Tuning a minibinder against a Halomonas AraC family regulator

The target is an AraC family transcriptional regulator from an unclassified Halomonas, possibly just one domain of the protein.

Target sequence: MQETCDRLMGQAQAATGASSSVYRILMELPGDFPSMEQVACTLNMTSQTLRRRLEAEGTTFQIIADEVRSTLAHEYLRTTKFSVLDIAILLGFSNSAGFRKALKRWTGMIPSQIRR

The 65-residue starting binder: MPSPDERLAVALAKRARSGREFVRMMRETGYSDEEIERFAEGLRNYLPPEEWEKLRKEVKEELRQ

Backbone model:
Amino acid sequence: MQETCDRLMGQAQAATGASSSVYRILMELPGDFPSMEQVACTLNMTSQTLRRRLEAEGTTFQIIADEVRSTLAHEYLRTTKFSVLDIAILLGFSNSAGFRKALKRWTGMIPSQIRR
Amino acid sequence: MPSPDERLAVALAKRARSGREFVRMMRETGYSDEEIERFAEGLRNYLPPEEWEKLRKEVKEELRQ
């Protein structure tokens, strides 16, 4: 029933690879959503090295970033009164239109449907 | 982990071109001037020192009444 929460907790405990490190950094760092270069720097490696390690683990930075953005978007919409523009800013979008398009792609929903 | 409010303040600070713009964005979001000043001080932990000092000075000037 609570498989999503248990899966995230299991990932943090079981995974020691680059993908779990990227996920943790994206969830913890405040401000503008960090670039792959910034995350790689935090991990003391080049972007090329990070990319290769993620590929070896069967994923990409973009896949992980989209997962984090979707998770945070859902959380912000359900637990805060932030405007859609504020949420877009938090997730690194240039404007709310880009965020709404991405949210629809990730969840099939618009912001008001998630807030219900 | 940083709070949603802290995350937003950092995001707006990195987007703003000046402390004046930062204050404008924070006010539009709905923060009081007292909250904005507190957030600007806390940005020390999230911005390069030179950027933080410039932002803090400009915010202080903008909030002066």

The site has two parts: the target's stretch from Leu26 to Asp32, where a helix runs into a loop, and its helix-loop-helix from Leu72 to Leu90. The binder meets it mainly with its first helix. All structures and binding effects described here come from computation, and none has been measured. Each candidate is made from the best design so far and compared with it.

The first candidate carries Y31K, at a binder loop tyrosine that only grazes the target's Phe82. It is a poorer predicted binder. No reliable pose emerges, and so faint a contact does little to explain why.

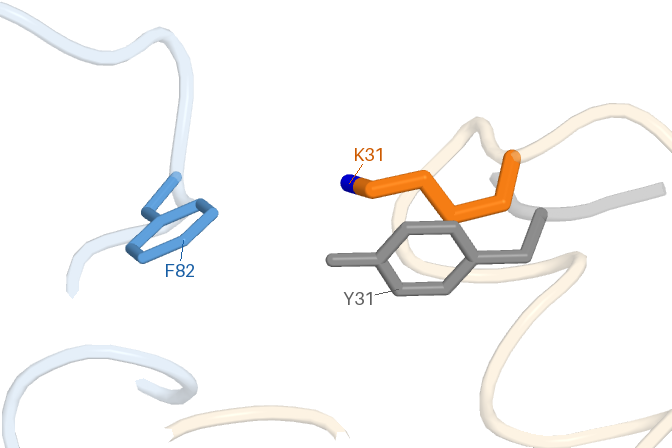
Y31K beside the target's Phe82, with the old side chain gray, the new one orange and target residues blue. The close-ups each come from a single predicted structure, whose polar contacts are dashed; the text follows the consensus of the predictions, so the two can differ.

Y31F takes only the hydroxyl from the same tyrosine near the target's Phe82. Predicted binding is about unchanged, and the mutation is not kept. The phenylalanine makes no consistent target contact, so the hydroxyl seems dispensable in this design.

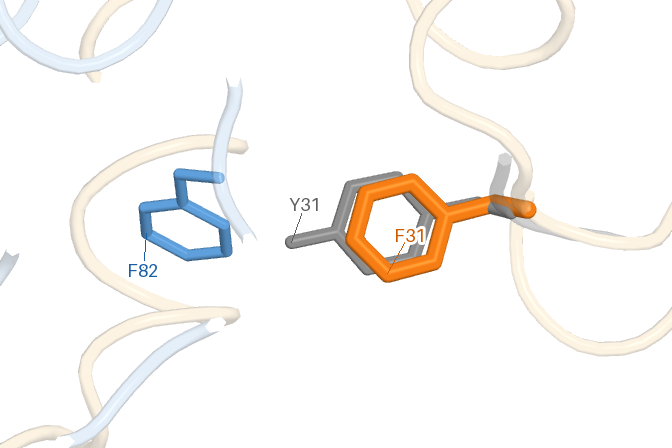
Y31F near the target's Phe82.

R7K changes a first-helix arginine that hydrogen-bonds to the backbone of the target's Met27 and Leu29, rests on Pro30 and shares a backbone hydrogen bond with Gly31. The candidate is a better predicted binder and is carried forward. Lysine keeps the Met27 bond and lies against Glu28 and Pro30, while the binder's Arg15 gains a salt bridge to the target's Asp32. The smaller charged tip may fit more easily among these backbone carbonyls.

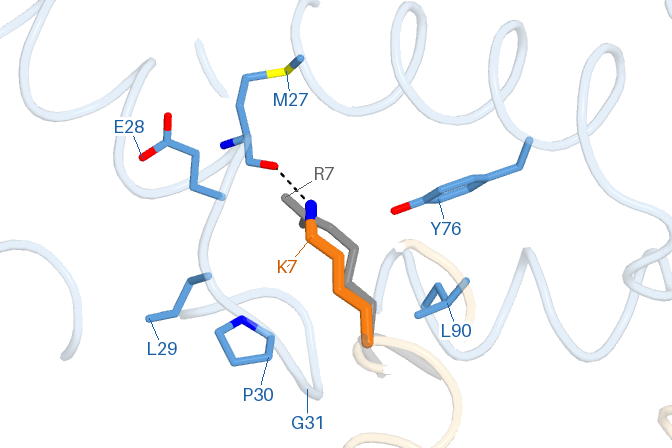
R7K with the target's Met27 through Gly31.

The binder's Leu8 sits against the target's Phe82, Asp86 and Leu90, and L8N makes it polar. This is expected to hurt badly, and the model finds no dependable pose. An amide probably pays for shedding water beside a largely hydrophobic patch.

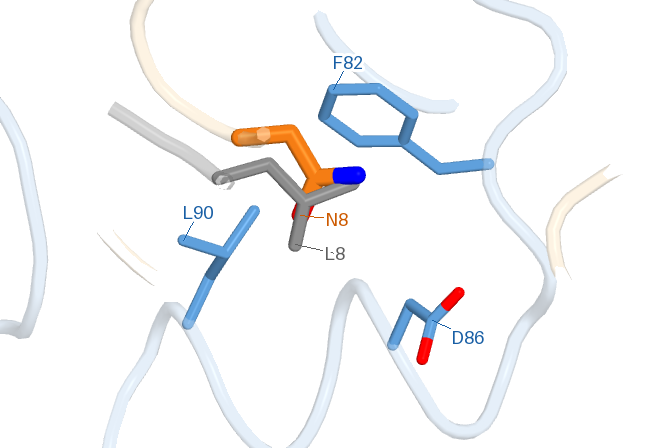
L8N facing the target's Phe82, Asp86 and Leu90.

P4F/T29K replaces the binder's Pro4, which touches the target's Tyr76 and Phe82, and its second-helix Thr29, which hydrogen-bonds to the target's Asp86. The result is a much poorer predicted binder. It has no trustworthy pose, and the effects of the two mutations cannot be separated.

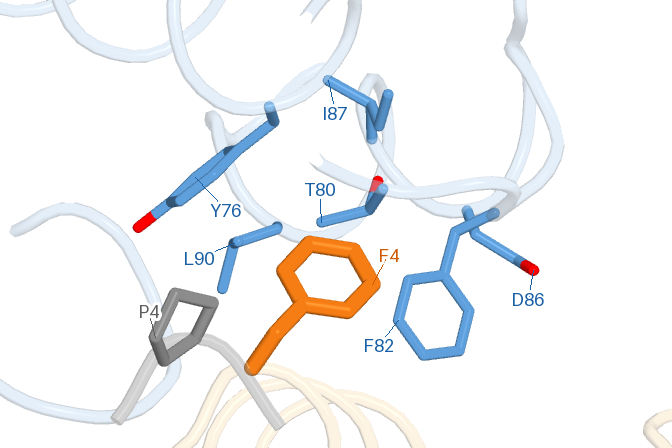
P4F near the target's Tyr76, Thr80 and Phe82.

L12W enlarges a first-helix leucine that just brushes the target's Ile89. The mutation is expected to help greatly, and this becomes the best design so far. Tryptophan covers the target's Leu85 and Ile89 and hydrogen-bonds to Asp86. The binder's Arg15 trades its salt bridge for a bond to the backbone of the target's Phe93. Indole likely suits this spot because it offers both a broad nonpolar face and a hydrogen-bond donor.

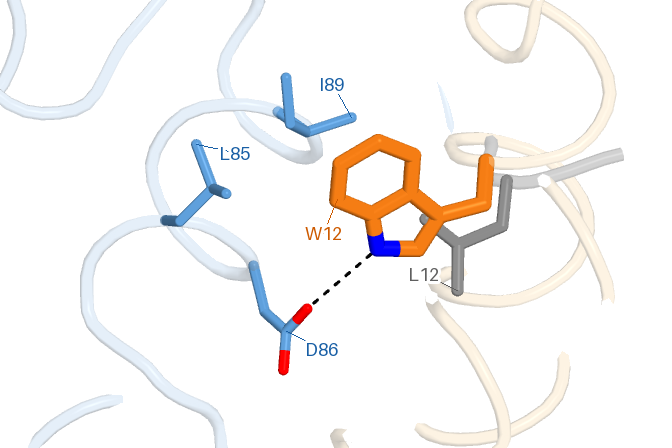
L12W with the target's Leu85, Asp86 and Ile89.

Next comes D5L, near the start of the first helix, where the binder's aspartate lightly touches the target's Phe82. This is a far poorer predicted binder, with no convincing pose. The contacts offer no explanation, though the position may prefer a small polar side chain.

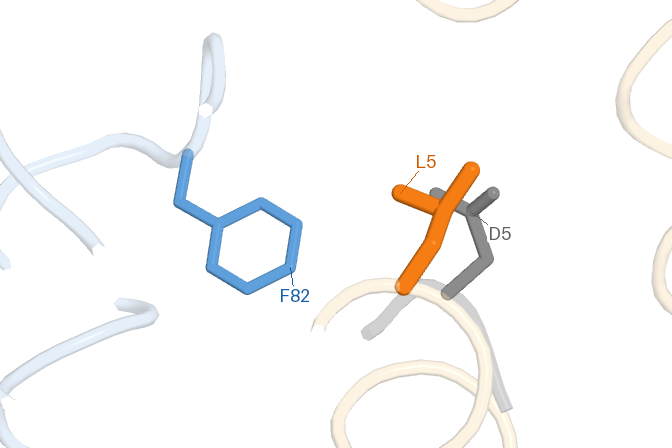
D5L near the target's Phe82.

L8F puts a ring in place of the binder leucine lying on the target's Phe82, Asp86 and Leu90. It is expected to hurt substantially. Phenylalanine reaches the same residues, but the binder's Pro4, Ala11 and Trp12 lose their respective contacts with the target's Phe82, Leu90 and Leu85. Despite gains elsewhere, the added bulk may disturb how the helix sits.

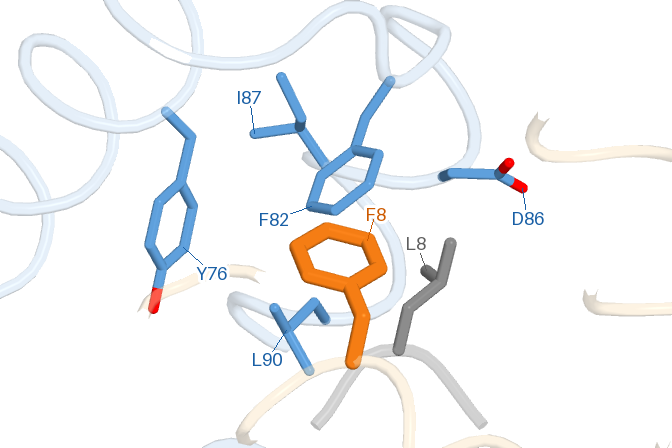
L8F with the target's Phe82, Asp86 and Leu90.

The binder's Lys14 forms a salt bridge with the target's Asp32, and K14D reverses its charge. A much poorer predicted binder results. No pose is reliable, plausibly because two carboxylates now repel each other.

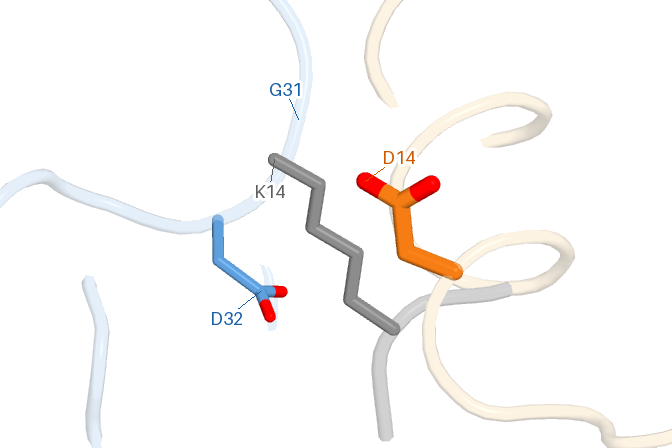
K14D near the target's Gly31 and Asp32.

L8G/T29K removes the binder side chain resting on the target's Phe82, Asp86 and Leu90, and replaces the threonine bonded to Asp86. Together the mutations are expected to help, and both are kept. Gly8 hardly meets the target, but Lys29 lies along the target's Phe82 and forms a salt bridge with Asp86. The binder's Trp12 also reaches Phe82, giving up Leu85. Glycine may make room for these longer neighbours, although neither mutation can be credited alone.

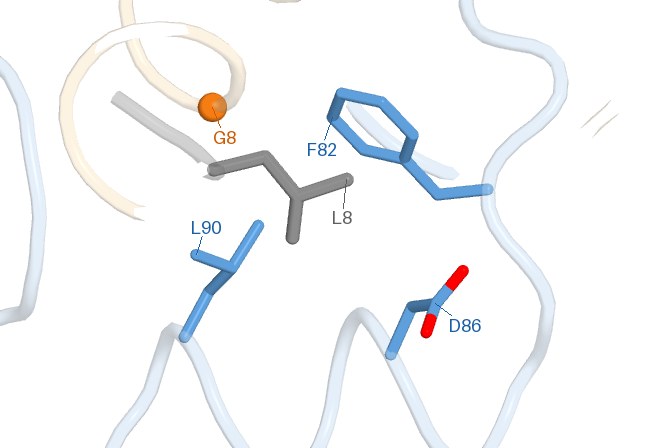
L8G facing the target's Phe82, Asp86 and Leu90.

K29R swaps one positive residue for another where the binder meets the target's Phe82 and Asp86. The candidate is a far poorer predicted binder. Arginine keeps the salt bridge, but both it and the binder's Trp12 lose Phe82, and the binder's Tyr31 lets go of the target's Lys81. Shape appears to matter here as well as charge.

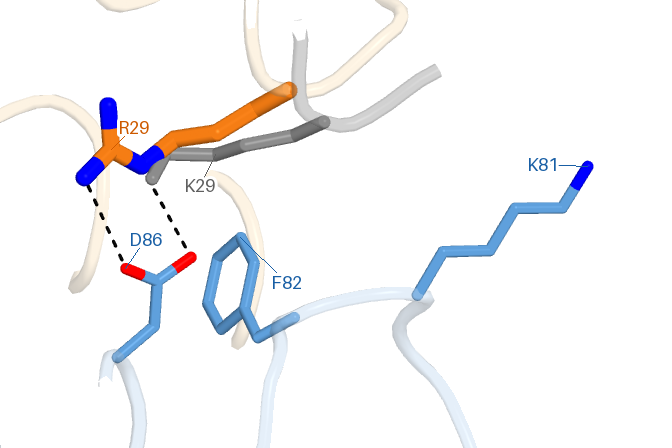
K29R with the target's Lys81, Phe82 and Asp86.

In P2N/K7Q, the binder's Pro2 starts out skimming the target's Glu28 and Pro30, while its Lys7 rests on Pro30 and bonds to the backbone of Met27 and Gly31. The pair is expected to hurt severely. The binder shifts, and neither new residue holds a stable contact. Losing the lysine anchor is a plausible cause, but the proline change could contribute.

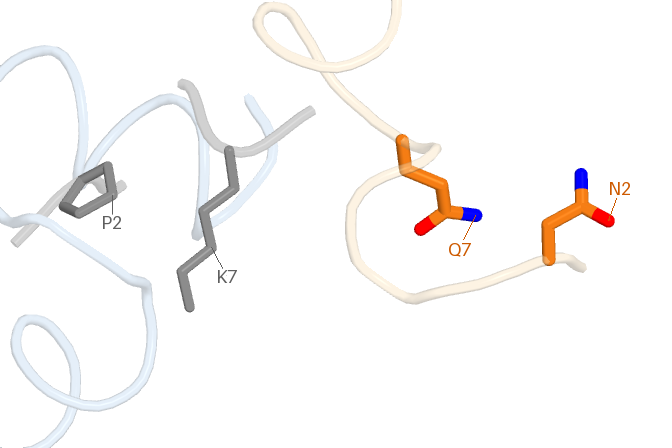
P2N/K7Q with the old binder laid onto the new pose, and no target residue close enough to draw.

R15H/K29D alters two binder residues that form salt bridges: Arg15, again paired with the target's Asp32, and Lys29, paired with Asp86 beside Phe82. This makes a much poorer predicted binder, lacking a credible pose. Histidine is mostly neutral and aspartate would repel Asp86, so either could be responsible.

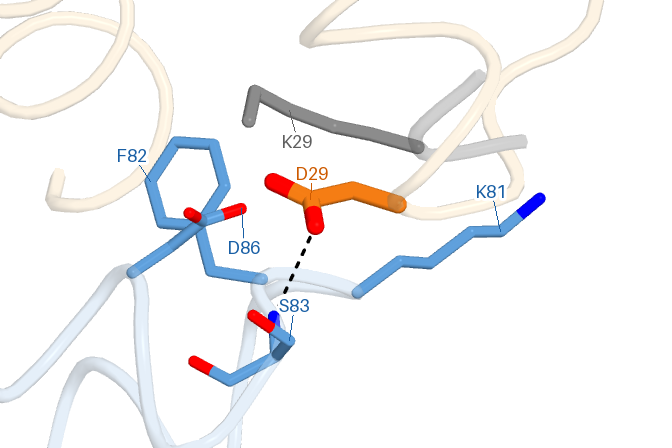
K29D near the target's Lys81, Phe82, Ser83 and Asp86.

D5S shortens the binder aspartate that now leans on the target's Thr80. It is expected neither to help nor to hurt, and aspartate stays. Serine makes only glancing contact with the target's Thr79, Thr80 and Phe82. A small polar residue seems sufficient, with or without charge.

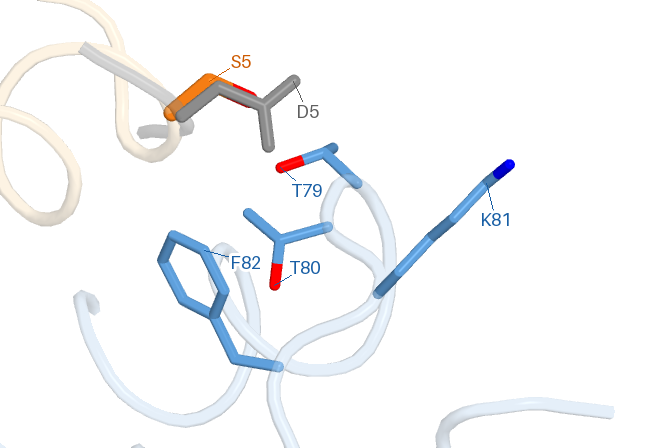
D5S near the target's Thr79, Thr80 and Phe82.

W12L/K29T restores two starting residues. The binder's Trp12 currently spans the target's Phe82, Asp86, Ile89 and Leu90, and its Lys29 contacts Phe82 and Asp86. The reversion is a far poorer predicted binder. Leucine reaches only Phe82, and threonine only Lys81 and Phe82. Neither engages Asp86, and the combined loss of packing and charge pairing probably explains the drop.

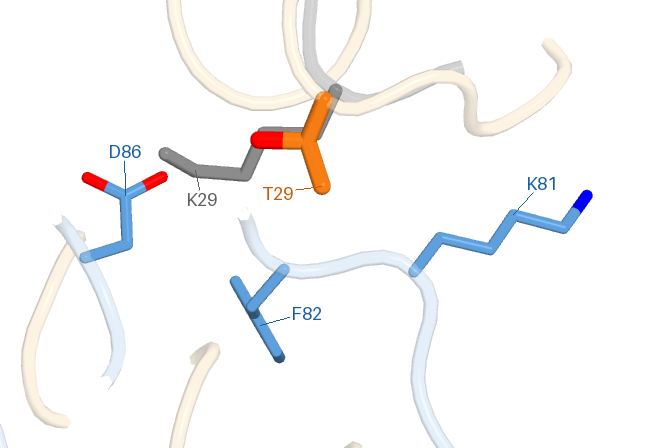
K29T with the target's Lys81, Phe82 and Asp86.

R15E places an acid where the binder's arginine pairs with the target's Asp32. The mutation is expected to hurt greatly. Glutamate finds no lasting contact, the binder's Trp12 loses the target's Ile89, and its Tyr31 loses a bond to the target's Lys81. Repulsion from Asp32 may unsettle the wider interface.

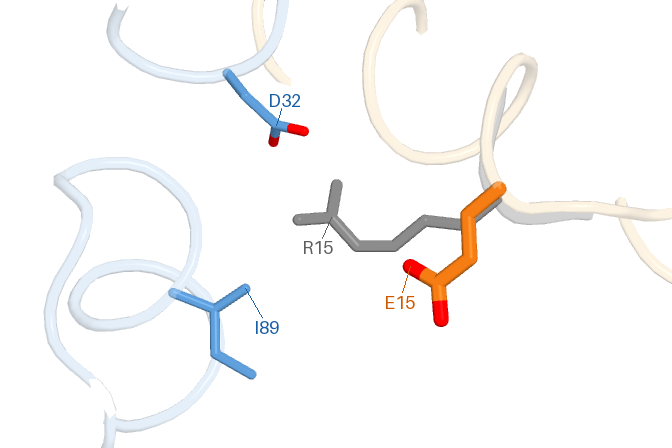
R15E near the target's Asp32 and Ile89.

Y31F returns in a different setting: the binder's tyrosine now lies against the target's Lys81 and Phe82 and hydrogen-bonds to the Lys81 backbone. This time the candidate is a poorer predicted binder. Phenylalanine keeps the packing but loses the bond, suggesting that the hydroxyl matters once it has a partner.

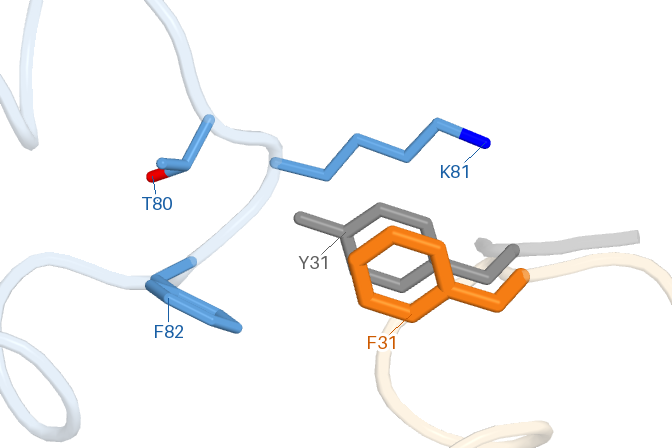
Y31F with the target's Thr80, Lys81 and Phe82.

P4Y replaces the binder proline that now touches the target's Glu75 and Tyr76. It is expected to help and is kept. Tyrosine contacts the same pair, and the binder's Lys7 gains a bond to the backbone of the target's Leu29. The ring may cover this partly polar surface more fully. The earlier phenylalanine came with another mutation in a different background, so it does not show that the hydroxyl is decisive.

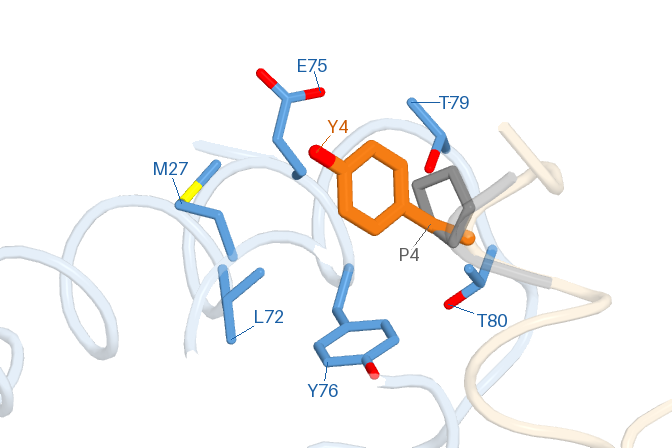
P4Y with the target's Leu72, Glu75 and Tyr76.

That candidate, P4Y/R7K/L8G/L12W/T29K relative to the start, is the best overall. It is a far better predicted binder than the starting design, with a confidently modelled interface.

Final sequence: MPSYDEKGAVAWAKRARSGREFVRMMREKGYSDEEIERFAEGLRNYLPPEEWEKLRKEVKEELRQ

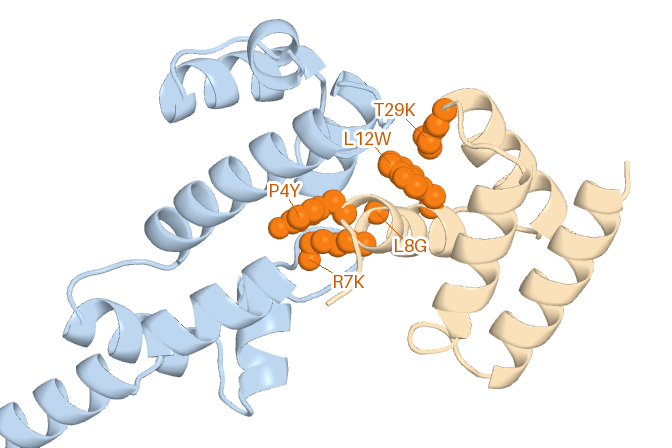
The final complex, with the target pale blue, the binder pale orange and the side chains that differ from the start as orange spheres.

Against this target, the predictions favor tryptophan at binder position 12, covering the target's Phe82, Ile89 and Leu90, and lysine at 29, lying along Phe82 to reach Asp86. Glycine at 8 is favored in combination with that lysine. The target's Met27 to Gly31 stretch is best served by lysine at binder position 7, and its Asp32 by positive residues at 14 and 15. Tyrosines suit binder position 4, against the target's Glu75 and Tyr76, and position 31, where the hydroxyl can reach the target's Lys81 backbone. Position 5 accepts a small polar residue.

The predictions argue against acids facing the target's Asp32 or Asp86, asparagine or phenylalanine at binder position 8, leucine at 5 and lysine at 31. Even arginine in place of lysine is disfavored at 7 and 29, so the side chain needs to fit as well as carry a complementary charge.